User: The target is the FAD assembly factor SdhE from Gammaproteobacteria: MMGSAETGRLRWRCRRGMRELDVVLVRYLERDWPTAPAAERAAFGELLERQDPEVNALVFGGLDPQDEALARVLECLRRPT

The starting antibody Fv is: VH: EVQLVESGGGLVQPGGSLRLSCAASGFTFTSLWIHWVRQAPGKGLEWVARILMSSGETNYADSVKGRFTISADTSKNTAYLQMNSLRAEDTAVYYCARKIPGNVRGGLAYWGQGTLVTVSS VL: DIQMTQSPSSLSASVGDRVTITCRASQDIYKLLAWYQQKPGKAPKLLIYSASSLQSGVPSRFSGSGSGTDFTLTISSLQPEDFATYYCQQQLGLPLTFGQGTKVEIK

This is the structural model for those sequences.
């Protein structure tokens, strides 16, 4: 499995201190990341670099994604198990 | 040139149905949300619904949930608002709107001219 | 829902006046606030996004400030084309919500 150290760093960065947000971010890494296209993996990594209020508003709120890769990541984040 | 054009407004009786269209042009992809915002005569702005054109994901205001259905035809770059069980309080100018690509914090920068829906006996 | 309350509901002003409109959110919305201008019979026009960022093509006499729950739109020197209704709008939560509007009229 390529990227196990990378996956570890991403998992650590999923911990934002916001319970609902943390759950969906970790779920993406476990459920969706392994088969995600490179563009969507990059968009998820970039999402984790944003400030918590912006991430929360992209996932659950009123902000719109700027491109298709982020849009697909957000759709996965909002999809229940 | 980016343009949004609404159509399909008109006079309809309470309980009736109407389908609005929002045709987008000047865009090269459909990964953005199209929003519907309405304004009753002499009143403020009310957000109604949005659709993500690429996936069909939607959200609705509670006031229209169950009565309005938003859909998209990506081959025509057009969103539709199917309005059923119309009530007098649905009387408004209906706008479609969207953000400029490339800025998640941007506001609704592109608006159509609006189409009037009148629900009256 | 996040409620947005504008103040005042209307005001009268002269060309050249400094005009200030305020908007209060019912909860912390950080800087996720936009301002729109609307003239009769026209669609709204985006002026300010992210509380203080000026939209392209908007004159520099418009400025926005604030964060959290309290926000201000300022027109430093009112021009004849600025007589309109102004709306704030929060982008934190769904449904997206607007203030009730502030009508700026000629004195």
């Amino acid at each position: 499995m390529m990227g196990s150290a990378e996956t570890g760093r991403l998992r650590w960065r999923c911990r934002r201190g916001m319970r609902e947000l943390d759950v969906v971010l970790v779920r993406y890494l476990e459920r969706d990341w392994p088969t995600a296209p490179a563009a969507e993996r990059a968009a998820f990594g970039e999402l984790l670099e944003r400030q918590d209020p912006e991430v929360n508003a992209l996932v659950f709120g009123g902000l719109d994604p700027q491109d298709e890769a982020l849009a697909r990541v957000l759709e996965c984040l909002r999809r229940p198990t | 040139e980016v343009q949004l054009v609404e159509s399909g407004g008109g006079l309809v009786q309470p309980g009736g149905s109407l389908r609005l269209s929002c045709a987008a042009s000047g865009f090269t992809f459909t990964s953005l949300w199209i929003h519907w915002v309405r304004q009753a005569p002499g009143k403020g702005l009310e957000w109604v619904a949005r659709i993500l054109m690429s996936s069909g994901e939607t959200n609705y205001a509670d006031s229209v949930k169950g009565r309005f259905t938003i859909s998209a035809d990506t081959s025509k770059n057009t969103a539709y608002l199917q309005m059923n069980s119309l009530r007098a309080e649905d009387t408004a100018v209906y706008y479609c709107a969207r953000k400029i690509p490339g800025n998640v914090r941007g506001g609704l920068a592109y608006w159509g001219q609006g189409t009037l829906v009148t629900v009256s006996s | 829902d996040i409620q947005m309350t504008q103040s005042p509901s209307s005001l009268s002003a002269s060309v050249g006046d400094r005009v200030t409109i305020t908007c209060r959110a019912s909860q912390d919305i950080y800087k996720l606030l936009a301002w729109y201008q609307q003239k009769p019979g026209k669609a709204p026009k985006l002026l300010i996004y992210s509380a203080s960022s000026l939209q392209s093509g908007v004159p520099s006499r418009f400025s926005g400030s604030g964060s959290g729950t309290d926000f201000t739109l300022t027109i430093s020197s009112l021009q004849p084309e600025d007589f309109a209704t102004y709306y704030c709008q929060q982008q934190l939560g769904l449904p997206l919500t607007f203030g009730q509007g502030t009508k700026v009229e000629i004195k």

Expert: All structures and binding effects discussed here are computed predictions, not measurements.

User: Judge the first trial, H:Leu32→Asn, with H: and L: marking the binder's heavy and light chains, target residues unprefixed, and each chain numbered sequentially. Does binding drop?

Expert: No, predicted binding climbs, and this becomes the current lead. H:Leu32 only grazes Pro65, and asparagine makes no lasting contact, so the benefit is probably indirect. H:Lys99 gains a salt bridge to Asp64, while H:Val104 gains packing against Leu63 and a backbone hydrogen bond with Asp64. These appear to outweigh the loss of H:Ser31 packing against Glu68 and of the H:Trp33 and H:His35 contacts with Asp64.

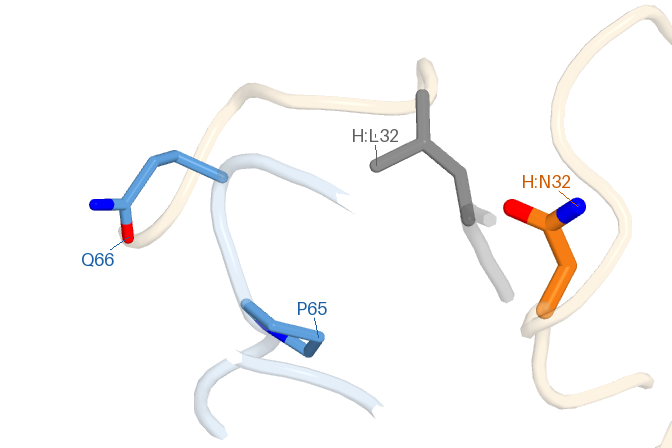
H:Leu32→Asn near Pro65 and Gln66, with the old side chain gray, the new one orange and target residues blue. Only one of the repeated predictions is pictured each time, with dashes for its possible hydrogen bonds; the text goes by what most predictions agree on, which may be fewer bonds.

User: Rate H:Val104→Ile with H:Arg105→Ser: helps, hurts, or neutral?

Expert: Hurts badly, by prediction. In CDR-H3, isoleucine keeps valine's contacts with Leu63, Asp64 and Gln66 and also reaches Leu58. Serine, short and uncharged, loses arginine's salt bridge to Glu54 and most of its contact with Leu63. The bridge from H:Lys99 to Asp64 also goes. This trial alone cannot divide the blame.

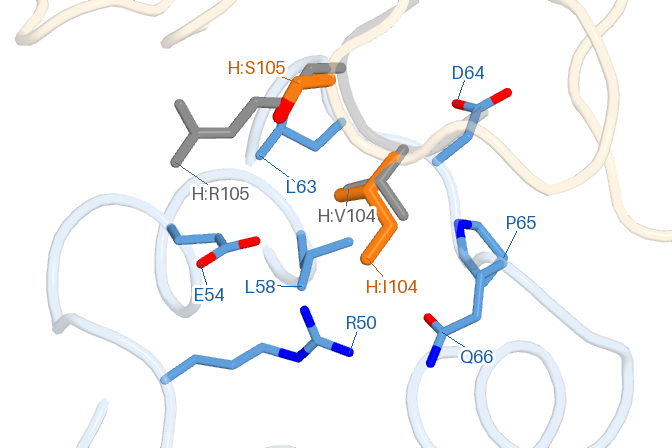
H:Val104→Ile and H:Arg105→Ser with Glu54, Leu58, Leu63, Asp64 and Gln66.

User: Gain, loss or no change from H:Leu52→Phe with L:Leu96→Phe?

Expert: A large predicted loss. In the current lead, H:Leu52 of CDR-H2 rests against Glu75 on a target helix, and L:Leu96 of CDR-L3 skims Gly62. The variant has no reliable placement on the target. The rings may be too bulky, but either change could be responsible.

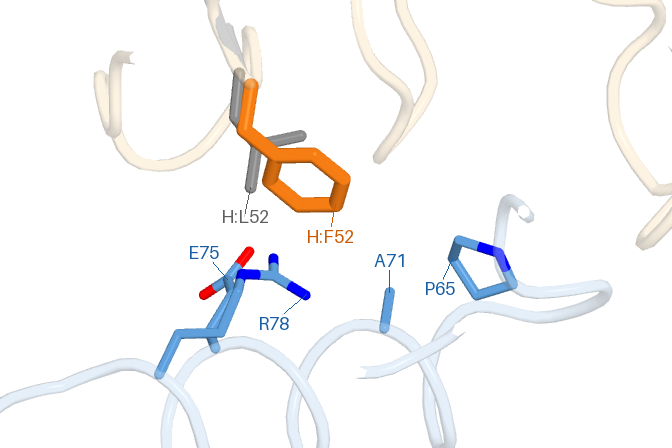
H:Leu52→Phe with Pro65, Ala71, Glu75 and Arg78.

User: Is binding preserved, improved, or reduced following H:Val104→Ile with L:Leu92→Asp?

Expert: Sharply reduced, in the prediction. H:Val104 normally lies against Leu63 and Gln66, and the backbone of L:Leu92 in CDR-L3 bonds to that of Gly62. The new complex is too uncertain to read. Aspartate could make the same backbone bond, but its charge may be costly beside this loop. Neither change is isolated.

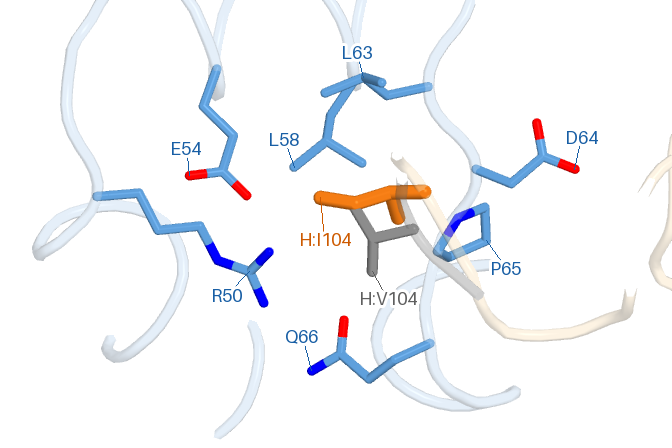
H:Val104→Ile, laid onto the current lead's pose, near Leu58, Leu63 and Gln66.

User: Judge H:Arg50→Asn with H:Val104→Asp: does binding drop?

Expert: Yes, predicted binding drops steeply. H:Arg50 in CDR-H2 donates a hydrogen bond to the Gly61 backbone, and H:Val104 offers Leu63 a nonpolar surface. No dependable pose emerges after the changes. Asparagine may be too short to reach, and aspartate would put negative charge by Leu63 and the acidic Asp64.

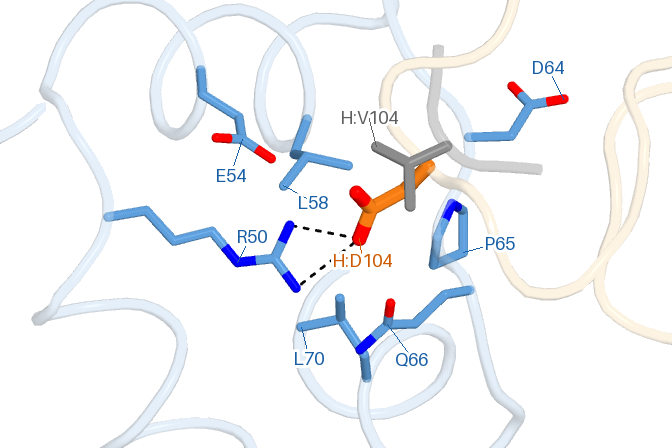
H:Val104→Asp with Glu54, Leu58, Asp64 and Gln66.

User: How does H:Ser31→Ala rate: helps, hurts, or neutral?

Expert: It hurts predicted binding. This CDR-H1 serine hydrogen-bonds to Glu68 and Arg72, a helical turn apart. Alanine lacks the hydroxyl and merely leans on Glu68, which probably explains the cost. Elsewhere, H:Val104 picks up Leu58 while H:Arg105 stops packing against Leu63.

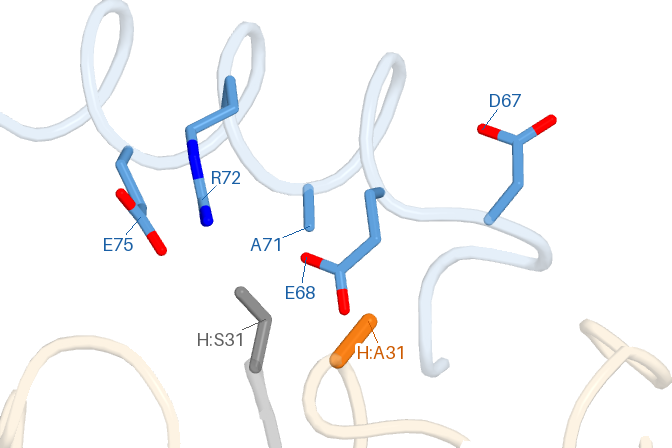
H:Ser31→Ala with Glu68, Ala71 and Arg72.

User: Gain, loss or no change from H:Ser31→Leu with H:Arg105→Lys?

Expert: A computed loss. Leucine, like alanine, trades the serine's hydrogen bonds for packing against Glu68. Lysine keeps the positive charge and the Leu63 contact but misses the salt bridge to Glu54, and H:Lys99 loses its bridge to Asp64. Both changes may contribute.

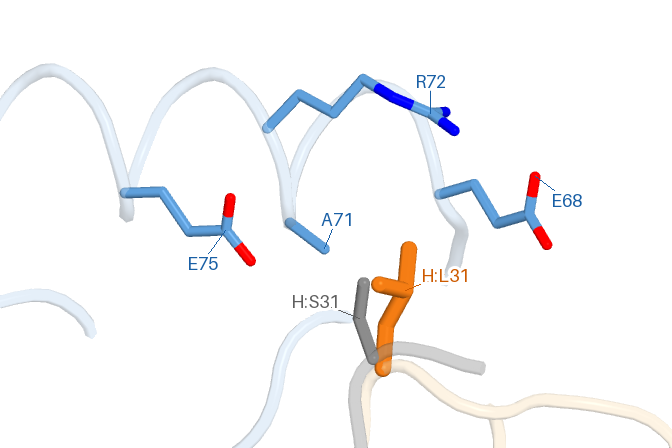
H:Ser31→Leu near Glu68 and Arg72, with the old binder laid onto the new pose.

User: Is binding preserved, improved, or reduced following H:Ser31→Glu with H:Ser55→Leu?

Expert: Greatly reduced, as modelled. H:Ser31 starts out bonded to Glu68 and Arg72, while H:Ser55 in CDR-H2 just brushes Glu75. The variant cannot be placed with confidence. Repulsion between the new glutamate and Glu68 is plausible, though crowding by leucine could also matter.

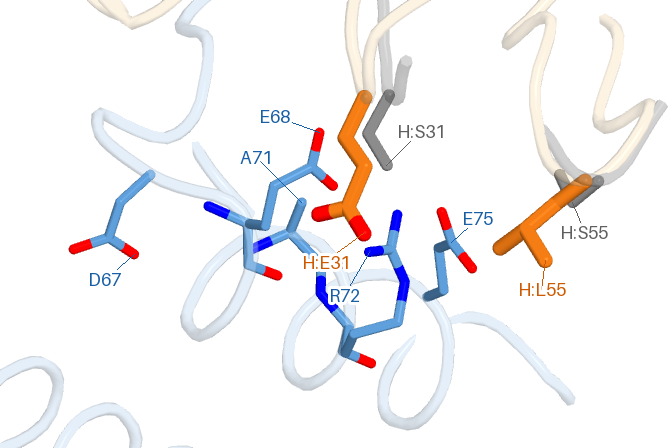
H:Ser31→Glu and H:Ser55→Leu, laid onto the current lead's pose, near Glu68, Arg72 and Glu75.

User: Judge the H:Lys99→Asn variant: does binding drop?

Expert: Yes, expected binding falls a long way. This CDR-H3 lysine hydrogen-bonds to the Gly62 backbone, lies against Asp64 and pairs with its charge. Asparagine yields no trustworthy pose, and presumably lacks both the reach and the charge for that job.

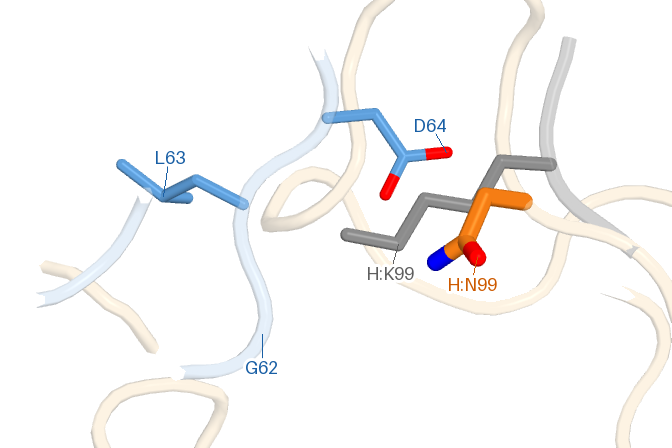
H:Lys99→Asn, laid onto the current lead's pose, beside Gly62, Leu63 and Asp64.

User: Rate H:Lys99→Arg: helps, hurts, or neutral?

Expert: Hurts severely, in the prediction. Arginine keeps lysine's contacts and adds Leu63, while H:Trp33, H:Gly102 and H:Val104 gain contacts with Asp64, Gln66 and Glu54, respectively. However, H:Val104 loses its backbone bond to Asp64, and H:Arg105 its packing against Leu63. The broader side chain may disturb the loop's fit, but the contacts don't explain so large a penalty.

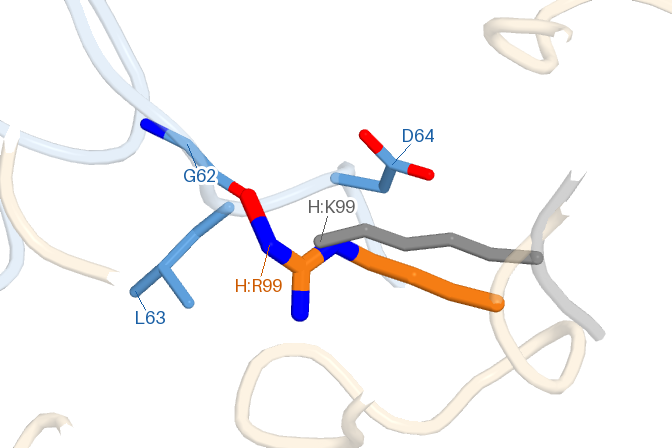
H:Lys99→Arg beside Gly62, Leu63 and Asp64.

User: Gain, loss or no change from H:Phe29→Lys with H:Val104→Arg?

Expert: A heavy predicted loss. H:Phe29 in CDR-H1 sits against Glu68, and H:Val104 against Leu63 and Gln66. Long, charged side chains replace both, and the resulting pose is uncertain. Lost nonpolar packing at either site is a reasonable guess.

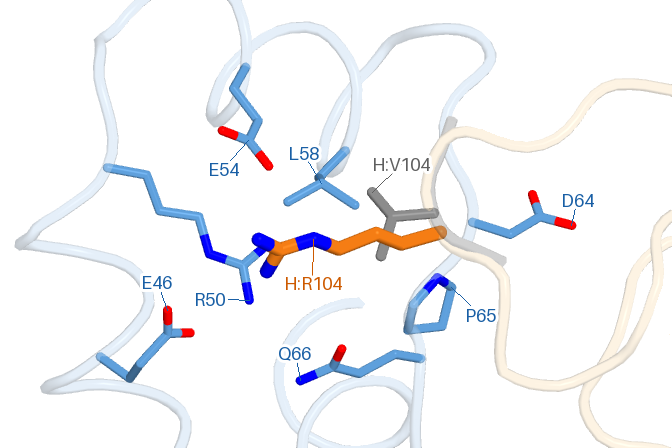
H:Val104→Arg with Glu54, Leu58, Asp64 and Gln66.

User: Is binding preserved, improved, or reduced following H:Arg105→Ser alone?

Expert: Predicted binding is strongly reduced. Serine hydrogen-bonds to Glu54 but replaces neither the salt bridge nor the Leu63 packing. Asp64 loses its bridge to H:Lys99 and its backbone bond to H:Val104, while the starting contacts of H:Ser31, H:Trp33 and H:His35 return. Arginine thus seems to support the arrangement gained in the first trial, and its removal could account for the earlier result with H:Val104→Ile.

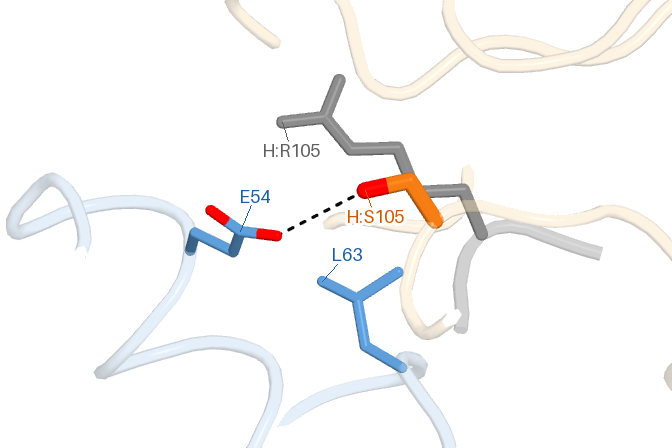
H:Arg105→Ser with Glu54 and Leu63.

User: Judge H:Thr30→Tyr with H:Glu57→Gln: does binding drop?

Expert: Yes, modelled binding drops. Threonine hardly meets Glu68, and tyrosine finds no stable partner. H:Glu57 in CDR-H2 forms a salt bridge with Arg78, whereas neutral glutamine lies against Ala71. The binder shifts, bringing H:Trp33 onto Asp64 and Pro65 but breaking contacts from H:Phe29 and H:Ser31 to Glu68 and from H:Leu52 to Glu75. The bridge may anchor this edge, though tyrosine could share the blame.

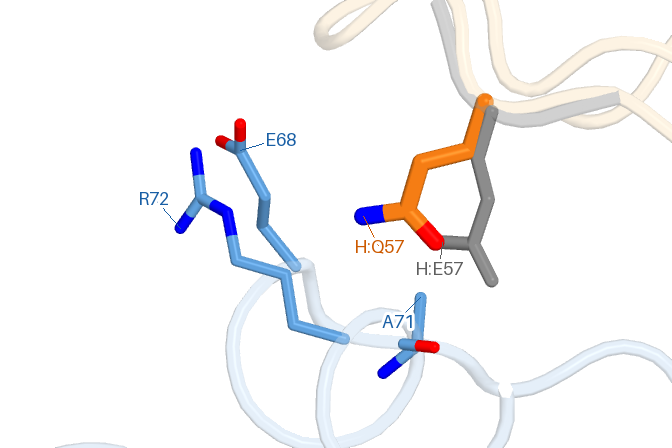
H:Glu57→Gln with Glu68, Ala71 and Arg72, the old binder laid onto the new pose.

User: Rate L:Gln91→Lys: helps, hurts, or neutral?

Expert: Hurts, by prediction. This CDR-L3 position keeps its backbone bond to Gly62, and lysine adds packing against Leu63. But H:Arg105 loses its own Leu63 contact and L:Leu92 its bond to Gly62, even as H:Val104 gains Leu58 and Pro65. Lysine may be competing with the like-charged arginine for space.

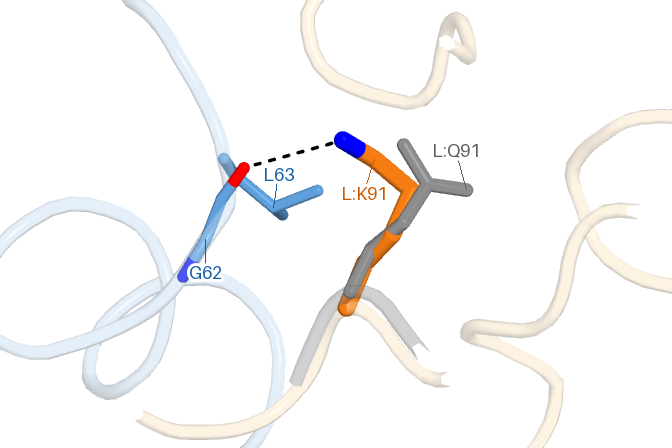
L:Gln91→Lys beside Gly62 and Leu63.

User: Gain, loss or no change from L:Leu32→Ile with L:Gln91→Leu?

Expert: A predicted gain, and both changes join H:Asn32 in the current lead. L:Ile32 in CDR-L1 meets Leu63 just as leucine does, and L:Leu91 retains the backbone bond to Gly62. The unchanged contacts don't explain the gain. A better nonpolar fit around Leu63 is possible, but neither change can be credited alone.

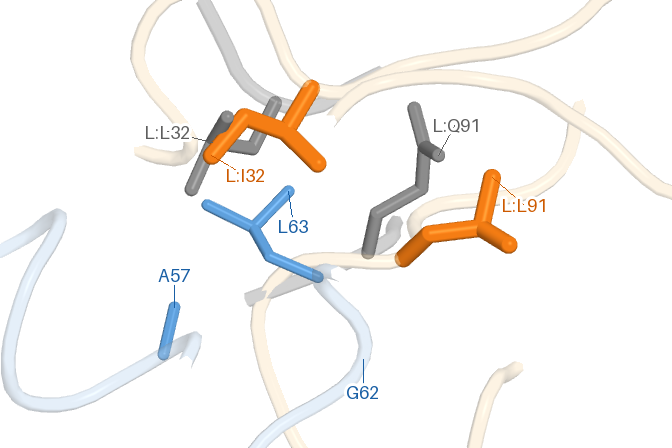
L:Gln91→Leu and L:Leu32→Ile with Ala57, Gly62 and Leu63.

User: Is binding preserved, improved, or reduced following H:Ser55→Asn?

Expert: Predicted binding is roughly preserved, and the current lead keeps serine. Both small polar residues make only glancing contact with Glu75, which suggests that neither contributes much.

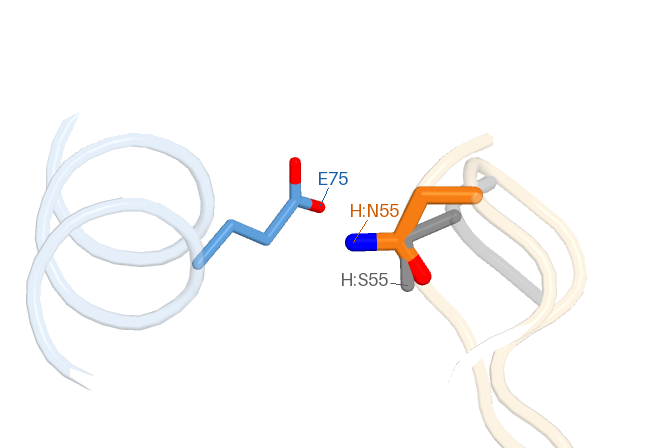
H:Ser55→Asn beside Glu75.

User: Judge H:Glu57→Met with L:Gly93→Ser: does binding drop?

Expert: Yes, computed binding drops sharply. Methionine still lies along Arg78 but cannot form the salt bridge. In CDR-L3, glycine lightly touches Gly61 and Gly62, and serine only Gly61. The lost charge pair is a likely cause, although replacing glycine might also strain the loop.

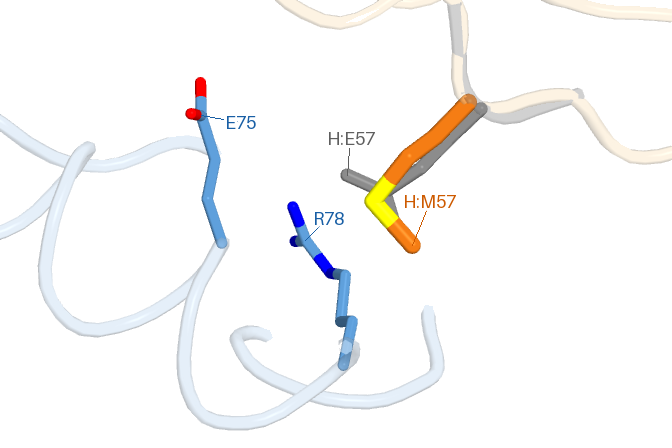
H:Glu57→Met with Glu75 and Arg78.

User: Which design is best overall?

Expert: The one carrying H:Leu32→Asn, L:Leu32→Ile and L:Gln91→Leu. It is predicted to bind far better than the start, with moderate confidence in its interface: VH: EVQLVESGGGLVQPGGSLRLSCAASGFTFTSNWIHWVRQAPGKGLEWVARILMSSGETNYADSVKGRFTISADTSKNTAYLQMNSLRAEDTAVYYCARKIPGNVRGGLAYWGQGTLVTVSS VL: DIQMTQSPSSLSASVGDRVTITCRASQDIYKILAWYQQKPGKAPKLLIYSASSLQSGVPSRFSGSGSGTDFTLTISSLQPEDFATYYCQQLLGLPLTFGQGTKVEIK

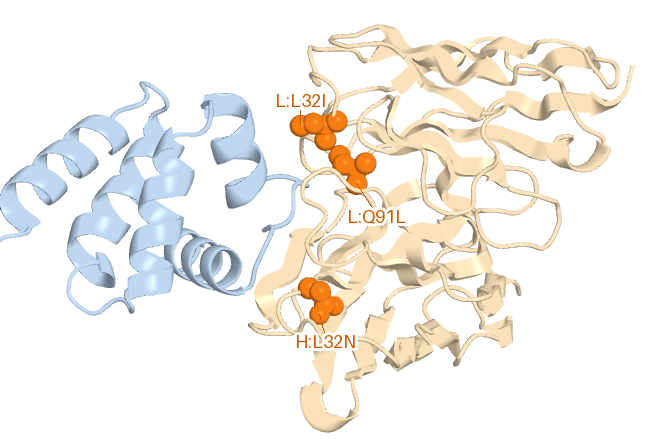
The final complex, with the target pale blue, the binder pale orange and side chains that differ from the start as orange spheres.

User: What does this target want from a binder?

Expert: The predictions favor a close grip on the loop from Gly61 to Gln66. H:Arg50 bonds to the Gly61 backbone, and the backbones of L:Leu91 and L:Leu92 hold Gly62. H:Lys99 pairs with Asp64, where even arginine is no substitute. Leu63 is covered by nonpolar H:Val104 and L:Ile32 and by the long H:Arg105, whose earlier bridge to Glu54 is not among the final contacts. Aromatic L:Tyr30 rests on Pro53.

Along the helix from Glu68 to Arg78, they favor a small hydroxyl at H:Ser31 and a negative charge at H:Glu57, alongside packing from H:Phe29 and H:Leu52 and a hydrogen bond from H:Ser54 to Glu75. They also prefer H:Asn32 to leucine, apparently for its effect on other contacts.

They disfavor shortening H:Lys99 or H:Arg105, removing the H:Ser31 hydroxyl, and putting lysine at L:91. Charged residues at H:104 or L:92, phenylalanine at H:52 or L:96, and neutral residues at H:57 also look risky, though that evidence comes only from paired changes.